# Substitutions in a minibinder against a viral head decoration protein

The starting design was a 94-residue helical minibinder, modelled against a viral head decoration protein.

Target sequence: MNGHTPFAGNVDLGTYSPVHLFAGSADIVTDHFPVGANLAQYQVFAVNAAGAAVPHDPTASDGTEKAVGITLYAVTQSAGGNVAGYIGGDFNHEVLVWHSSLDTLAKRKAAFLRTNIAIKSLL

Starting design: QEISKDIIDTLKFIVKNLIDDVKAKKKKNGKDNDKDLKILEKILKKAEDGDEGDAEEIIELLKEFLKKNGAENADNIIKFLQDLWEEYKEKEKQ

A model of the two together, with the target as the first chain:
Amino acid sequence: MNGHTPFAGNVDLGTYSPVHLFAGSADIVTDHFPVGANLAQYQVFAVNAAGAAVPHDPTASDGTEKAVGITLYAVTQSAGGNVAGYIGGDFNHEVLVWHSSLDTLAKRKAAFLRTNIAIKSLL
Amino acid sequence: QEISKDIIDTLKFIVKNLIDDVKAKKKKNGKDNDKDLKILEKILKKAEDGDEGDAEEIIELLKEFLKKNGAENADNIIKFLQDLWEEYKEKEKQ
């Protein structure tokens, strides 16, 4: 019949008009990390000294200034456990959550320059 | 077409991560979560057997698993699964 199945219970309005996370055909690479802080969905994250995922902060000097990946979903630290993240692939920068200082495509590309993630604009 | 592959690969990883979490809780607590593991392993096998047209069914199975288990992050994972489904539908219209 139709392939559309609406989610019951209504999560957030989801008014992100077109959801275009993937920005190319590069193979995606995923991994999981201990949760080190509350993380948003599609959060650009870094790994702290304990090996846990925290929001990327390019102004830091403790290692968390080095972007590692992008979370798939939001998590709270109180739940413990791991969060799933992409550590490779081609992603549309417009759907990701960035530190406020990374406000241009050029800065965002630079944050992932030495990684297996390519940051792109659609088209 | 390629979006279906990306969705399936992402779904496989989510299922594997959930399996790992269930196994880690068994090791830590000694709790046997055999029922949950069987459900997740069936979902993983469906994704690995890899009819790319099955993404909708796999997403529905994962949503139902997550709703029944009530984990705090379950709603967030379901929201991500909805994002994947919406991206698939959007690409199909083009």

The binder sat mainly on its first and fourth helices. Helix 1 lay along the target strand carrying Ile28, Thr30 and His32, while helix 4 and the preceding loop covered target Phe22, Tyr42 and Leu72 to Thr76. All structures and binding outcomes here came from computation, and none was measured. Each variant was made from, and compared with, the best design so far, called the reference.

## Q1S and E2N

Neither Gln1 nor Glu2, at the binder's N-terminus, had a steady target contact. Scored against the target, the variant showed a predicted gain in affinity and became the reference. Ser1 formed a backbone-to-backbone hydrogen bond with target Ser25, while Asn2 had no steady partner. Removing a negative charge near target Asp27 may also have helped, but the substitutions were not separated.

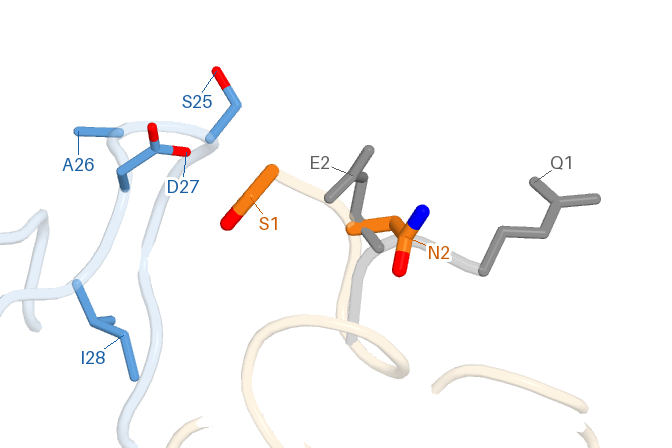
Q1S and E2N near target Ser25 and Asp27, with the old binder laid onto the new pose, old side chains gray, new ones orange and target residues blue. Each close-up shows one of several predicted models, with close polar atoms joined by dashes; the description keeps to bonds found in a majority of the models.

## I3Y and N76D

Ile3 in helix 1 packed on target Phe22, and Asn76 in helix 4 hydrogen-bonded to the backbone of target Ala74. The pair appeared to impair predicted binding severely. Tyr3 still met Phe22, but Asp76 lost the hydrogen bond. Aspartate lacks asparagine's amide donor, a plausible cause, though Tyr3 may have contributed.

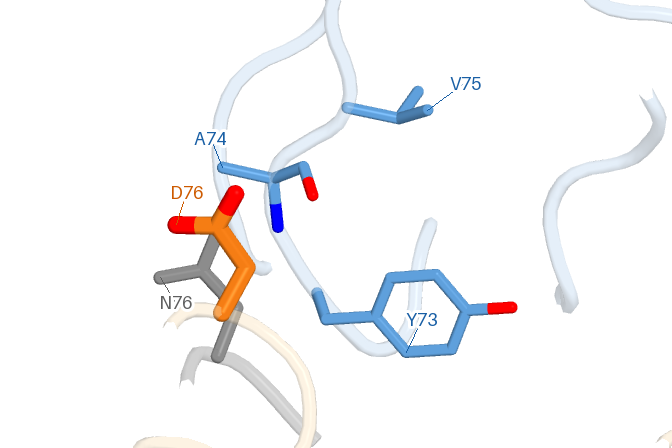
N76D beside target Tyr73, Ala74 and Val75.

## N17S and I77E

Asn17 in helix 1 grazed target His32 and Ala84, and Ile77 in helix 4 rested on target Tyr73. The predicted call was much reduced binding. No reliable pose emerged. Placing a carboxylate against an aromatic ring was the likelier problem, although N17S was not ruled out.

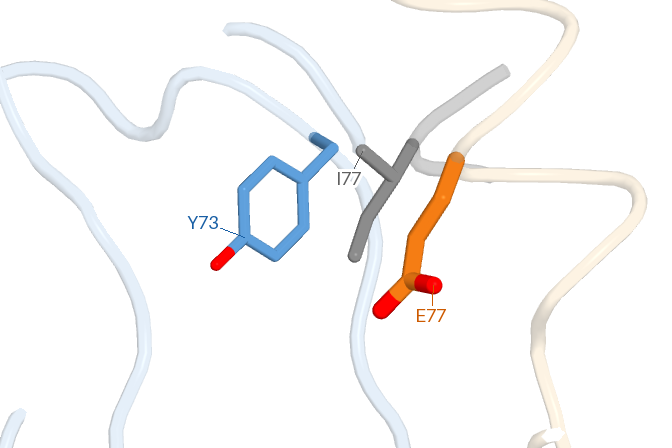
I77E by target Tyr73, with the variant laid onto the earlier pose.

## N73Y

Binder Asn73, in the loop before helix 4, lay against target Val75. Calculations indicated that N73Y strongly disfavored complex formation. The binder could not be placed with confidence, suggesting that tyrosine was too bulky here or disturbed the loop.

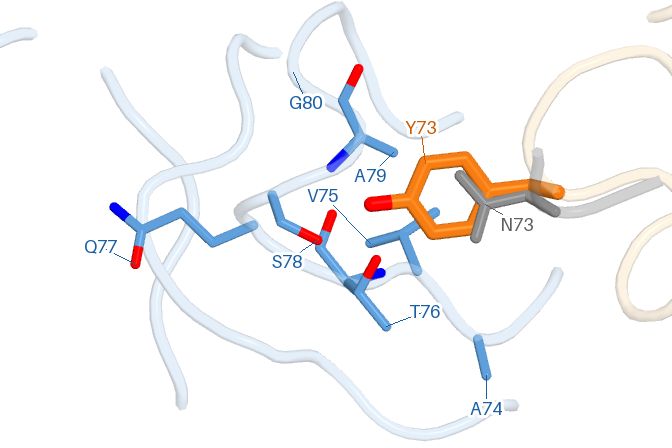
N73Y near target Val75 and Thr76, with the variant laid onto the earlier pose.

## T10R and E72Y

Thr10 in helix 1 hydrogen-bonded to target Tyr86. Loop residue Glu72 hydrogen-bonded to target Ser78 and touched Ala79. Together the substitutions sharply reduced predicted affinity and left no dependable pose. Arginine may have crowded the space beside Tyr86, but either change could have been responsible.

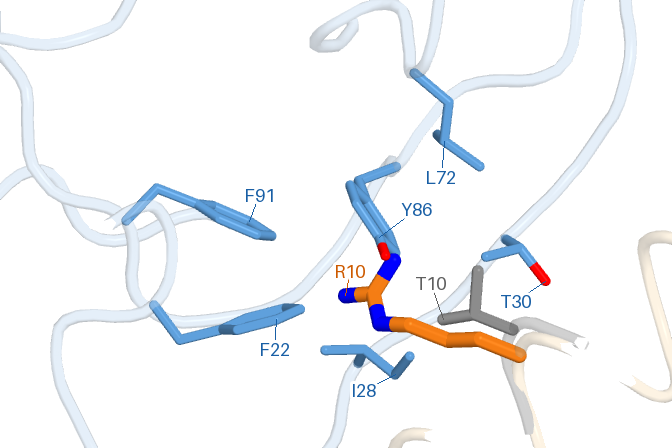
T10R among target Ile28, Leu72 and Tyr86, with the variant laid onto the earlier pose.

## D6E and I77V

Asp6 in helix 1 contacted target Ile28, and binder Ile77 contacted target Tyr73. The variant scored with essentially no change in predicted affinity and was not kept. Glu6 additionally reached target Phe22, and Val77 stayed on Tyr73. Both substitutions preserved the original chemistry, which probably explained the tolerance.

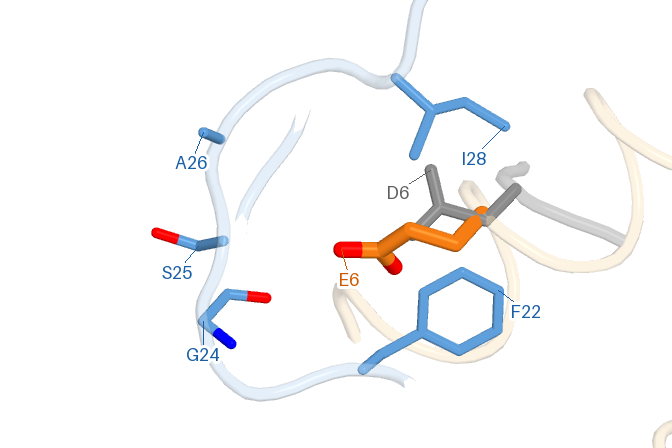
D6E near target Phe22, Ala26 and Ile28.

## D6N

Binder Asp6 lay against target Ile28. D6N appeared to improve predicted binding and was carried into the reference. Asn6 hydrogen-bonded to the backbone of target Ala26 and Ile28 and packed on Phe22 and Ile28. An amide can both donate to and accept from exposed backbone, which likely gave it the advantage over aspartate and glutamate.

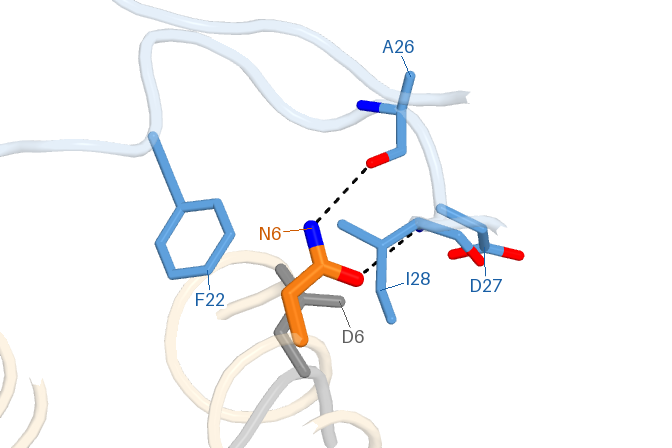
D6N beside target Ala26, Asp27 and Ile28.

## F80W and E87M

In helix 4, Phe80 packed on target Tyr42, Leu72 and Tyr73. Glu87 lay along target His20 to Phe22, hydrogen-bonding to the backbone of Leu21 and Phe22. The prediction was far weaker binding. Trp80 gained a hydrogen bond to target Tyr86, while binder Thr10 lost its own. Met87 kept some packing but no backbone bonds. Either disruption could have outweighed the new contact.

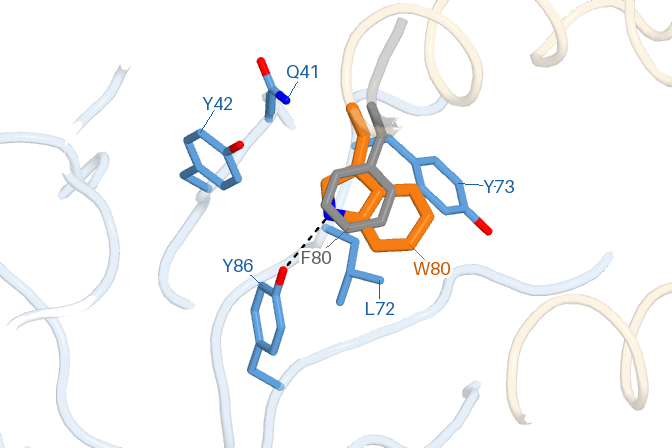
F80W among target Tyr42, Leu72, Tyr73 and Tyr86.

## D9N and F80K

Asp9 in helix 1 touched target Ile28, and binder Phe80 covered the target patch around Tyr42 and Leu72. Calculations indicated that the pair heavily disfavored the complex. No credible pose was found. Burying lysine's charge in a hydrophobic patch seemed the likelier cause, though it was not isolated.

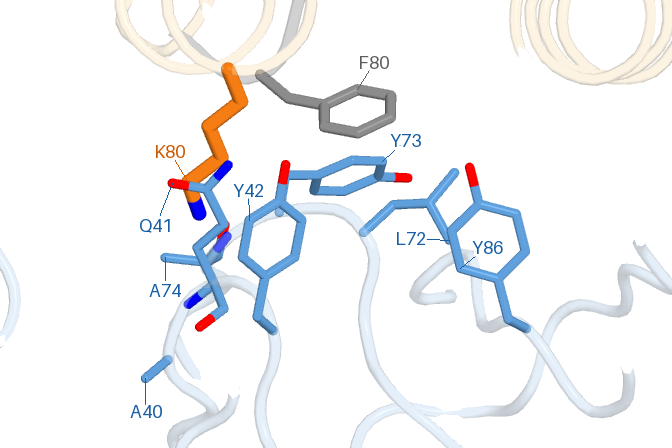
F80K near target Tyr42, Leu72 and Tyr73, with the variant laid onto the earlier pose.

## D9E and K79E

Binder Asp9 met target Ile28, and Lys79 in helix 4 hydrogen-bonded to target Gln41. The substitutions were about neutral for predicted affinity, so the reference stood. Glu9 kept its contact, Glu79 only brushed Gln41, and binder Asp83 regained a hydrogen bond to target Tyr42. The lysine's bond therefore seemed dispensable in this setting.

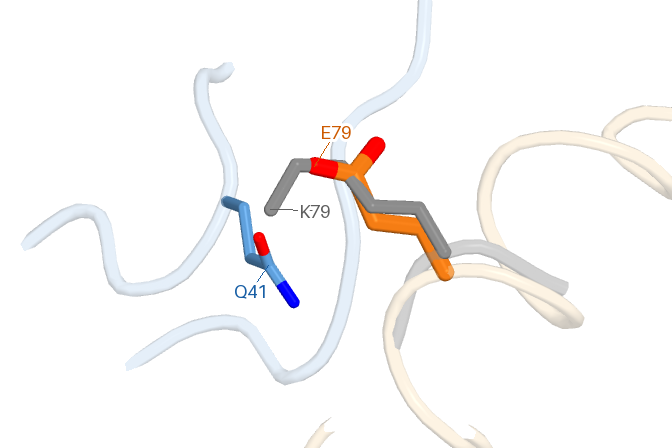
K79E beside target Gln41.

## K79R and D83K

Lys79 and Asp83, a turn apart on helix 4, both hydrogen-bonded to target Gln41. The variant showed a large loss in predicted affinity and had no trustworthy pose. Since position 79 had tolerated a charge reversal, suspicion fell mainly on D83K, which replaced a short acceptor with a long cation.

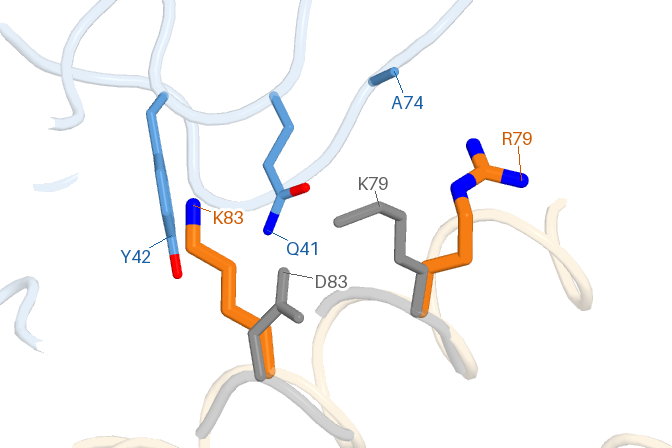
K79R and D83K near target Gln41 and Tyr42, with the variant laid onto the earlier pose.

## E72V and N76Y

Binder Glu72 touched target Ala79, and binder Asn76 bonded to the backbone of target Ala74. The pair appeared to weaken predicted binding greatly. The pose shifted, neither new residue held a steady contact, and binder Leu84 left target Phe22. As with N76D, losing the amide was a plausible but unisolated cause.

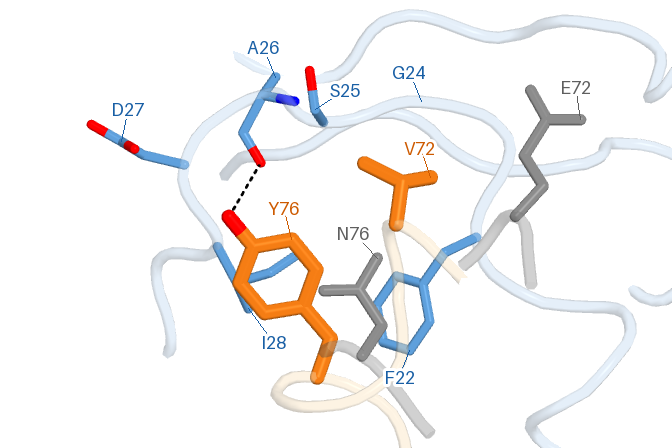
N76Y and E72V, with the old binder laid onto the new pose and target Phe22 and Gly24 to Ile28 drawn.

## T10Y and E72Y

Binder Thr10 bonded to target Tyr86, and binder Glu72 rested on target Ala79. The predicted call was a steep drop in binding. The binder adopted a different pose, with Tyr10 skimming target Gln41 and Tyr72 on target Ala23, Gly24 and Leu123. The original arrangement perhaps lacked room for one or both rings.

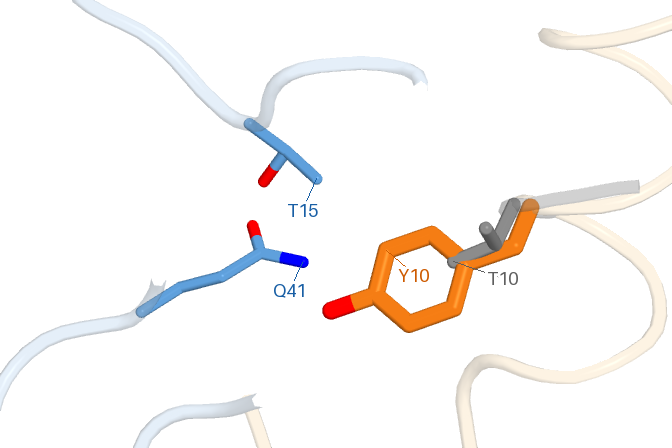
T10Y near target Thr15 and Gln41, with the old binder laid onto the new pose.

## E72D and L84E

Binder Glu72 contacted target Ala79, and Leu84 in helix 4 packed on target Phe22. Calculations indicated that complex formation was strongly disfavored, and no pose was well defined. Trading a hydrophobic contact for a charge probably mattered most, although every variant altering position 72 had fared badly.

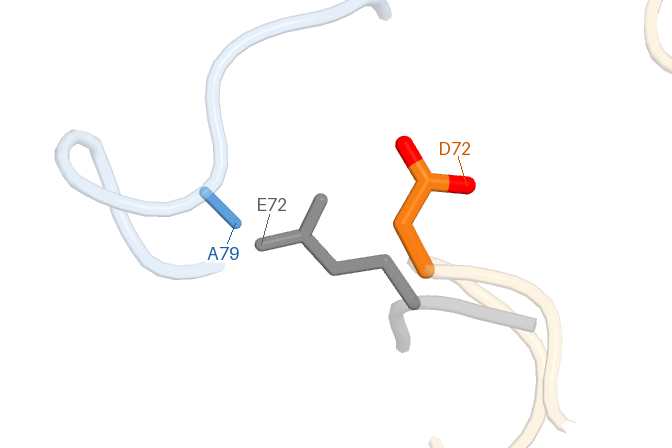
E72D beside target Ala79, with the variant laid onto the earlier pose.

## N2F and F13I

Binder Asn2 by now hydrogen-bonded to the backbone of target Ser25, and Phe13 in helix 1 lay on target Thr30, Asp31 and Ala84. The substitutions left predicted affinity about unchanged and were not retained. Phe2 packed on target Ser25 and Ala26, and Ile13 kept phenylalanine's partners, suggesting that an aromatic ring was unnecessary at position 13.

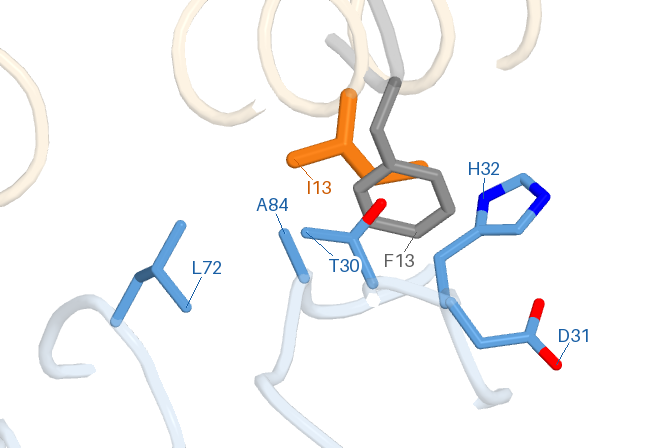
F13I near target Thr30, Asp31 and Ala84.

## F13T and K79Q

Binder Phe13 spanned target Thr30, Asp31 and Ala84, and binder Lys79 bonded to target Gln41. This variant scored as a loss in predicted affinity. Thr13 hydrogen-bonded to Thr30 but left its other partners, and Gln79 found no steady contact. Given the tolerance of K79E, threonine's shorter reach was the likelier explanation.

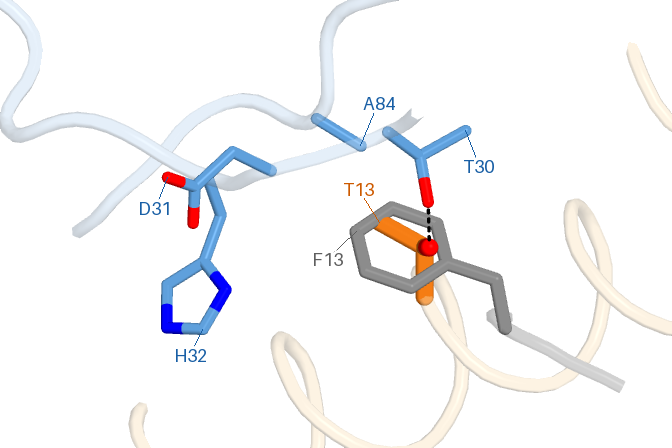
F13T near target Thr30, Asp31, His32 and Ala84.

## F13E and N17T

Binder Phe13 packed on target Thr30, Asp31 and Ala84, while binder Asn17 made only glancing contact with target His32 and Ala84. The pair appeared to improve predicted binding and became the reference. Glu13 hydrogen-bonded to Thr30 and to the side chain and backbone of His32, despite the like charge of nearby Asp31. Thr17 packed on target His32, Asn82 and Val83, and binder Asp20 gained a bond to His32. This polar network plausibly helped, but neither substitution could be credited alone.

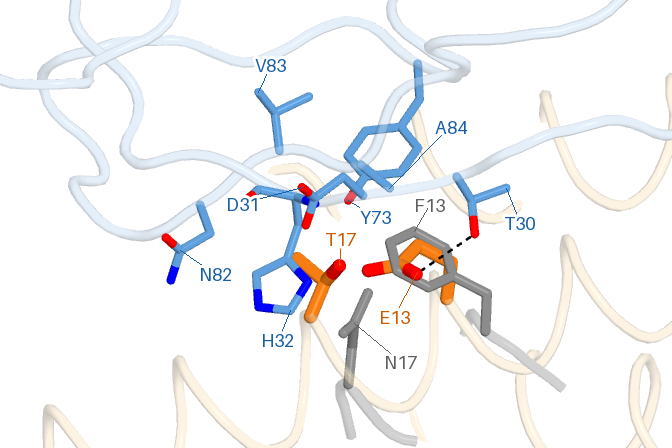
F13E and N17T among target Thr30, Asp31, His32, Asn82 and Val83.

## The final design and what the target favored

The best design carried Q1S, E2N, D6N, F13E and N17T. Its predicted binding was far better than that of the start, with a confidently modelled interface.

Final design: SNISKNIIDTLKEIVKTLIDDVKAKKKKNGKDNDKDLKILEKILKKAEDGDEGDAEEIIELLKEFLKKNGAENADNIIKFLQDLWEEYKEKEKQ

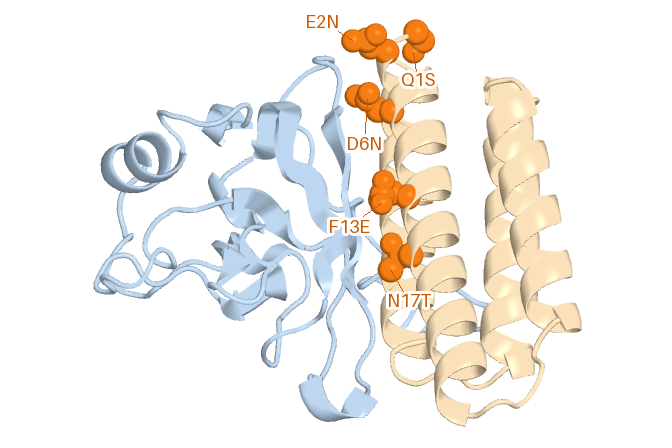
The final complex, with the target pale blue, the binder pale orange and side chains differing from the start as orange spheres.

Along helix 1, the predictions favored polar side chains matched to the target's exposed backbone and polar groups. The clearest case was Asn6, bonding to target Ala26 and Ile28. Glu13 with Thr17 suited the surface around target Thr30 and His32, Ser1 with Asn2 suited the loop at target Ser25, and the small Thr10 fitted beside target Tyr86.

Along helix 4, they favored keeping hydrophobic side chains at binder positions 77, 80 and 84, facing target Tyr73, Tyr42 with Leu72, and Phe22, respectively. Around these, binder Asn76 and Glu87 bonded to target backbone, and Asp83 to target Gln41.

The predictions argued against charges at those hydrophobic positions, lysine at 83, bulky residues at 10 or in the loop at 72 and 73, and loss of the backbone bonds at 76 and 87. Of these warnings, only the one against Tyr73 in the binder rested on a single substitution; the rest were inferred from pairs.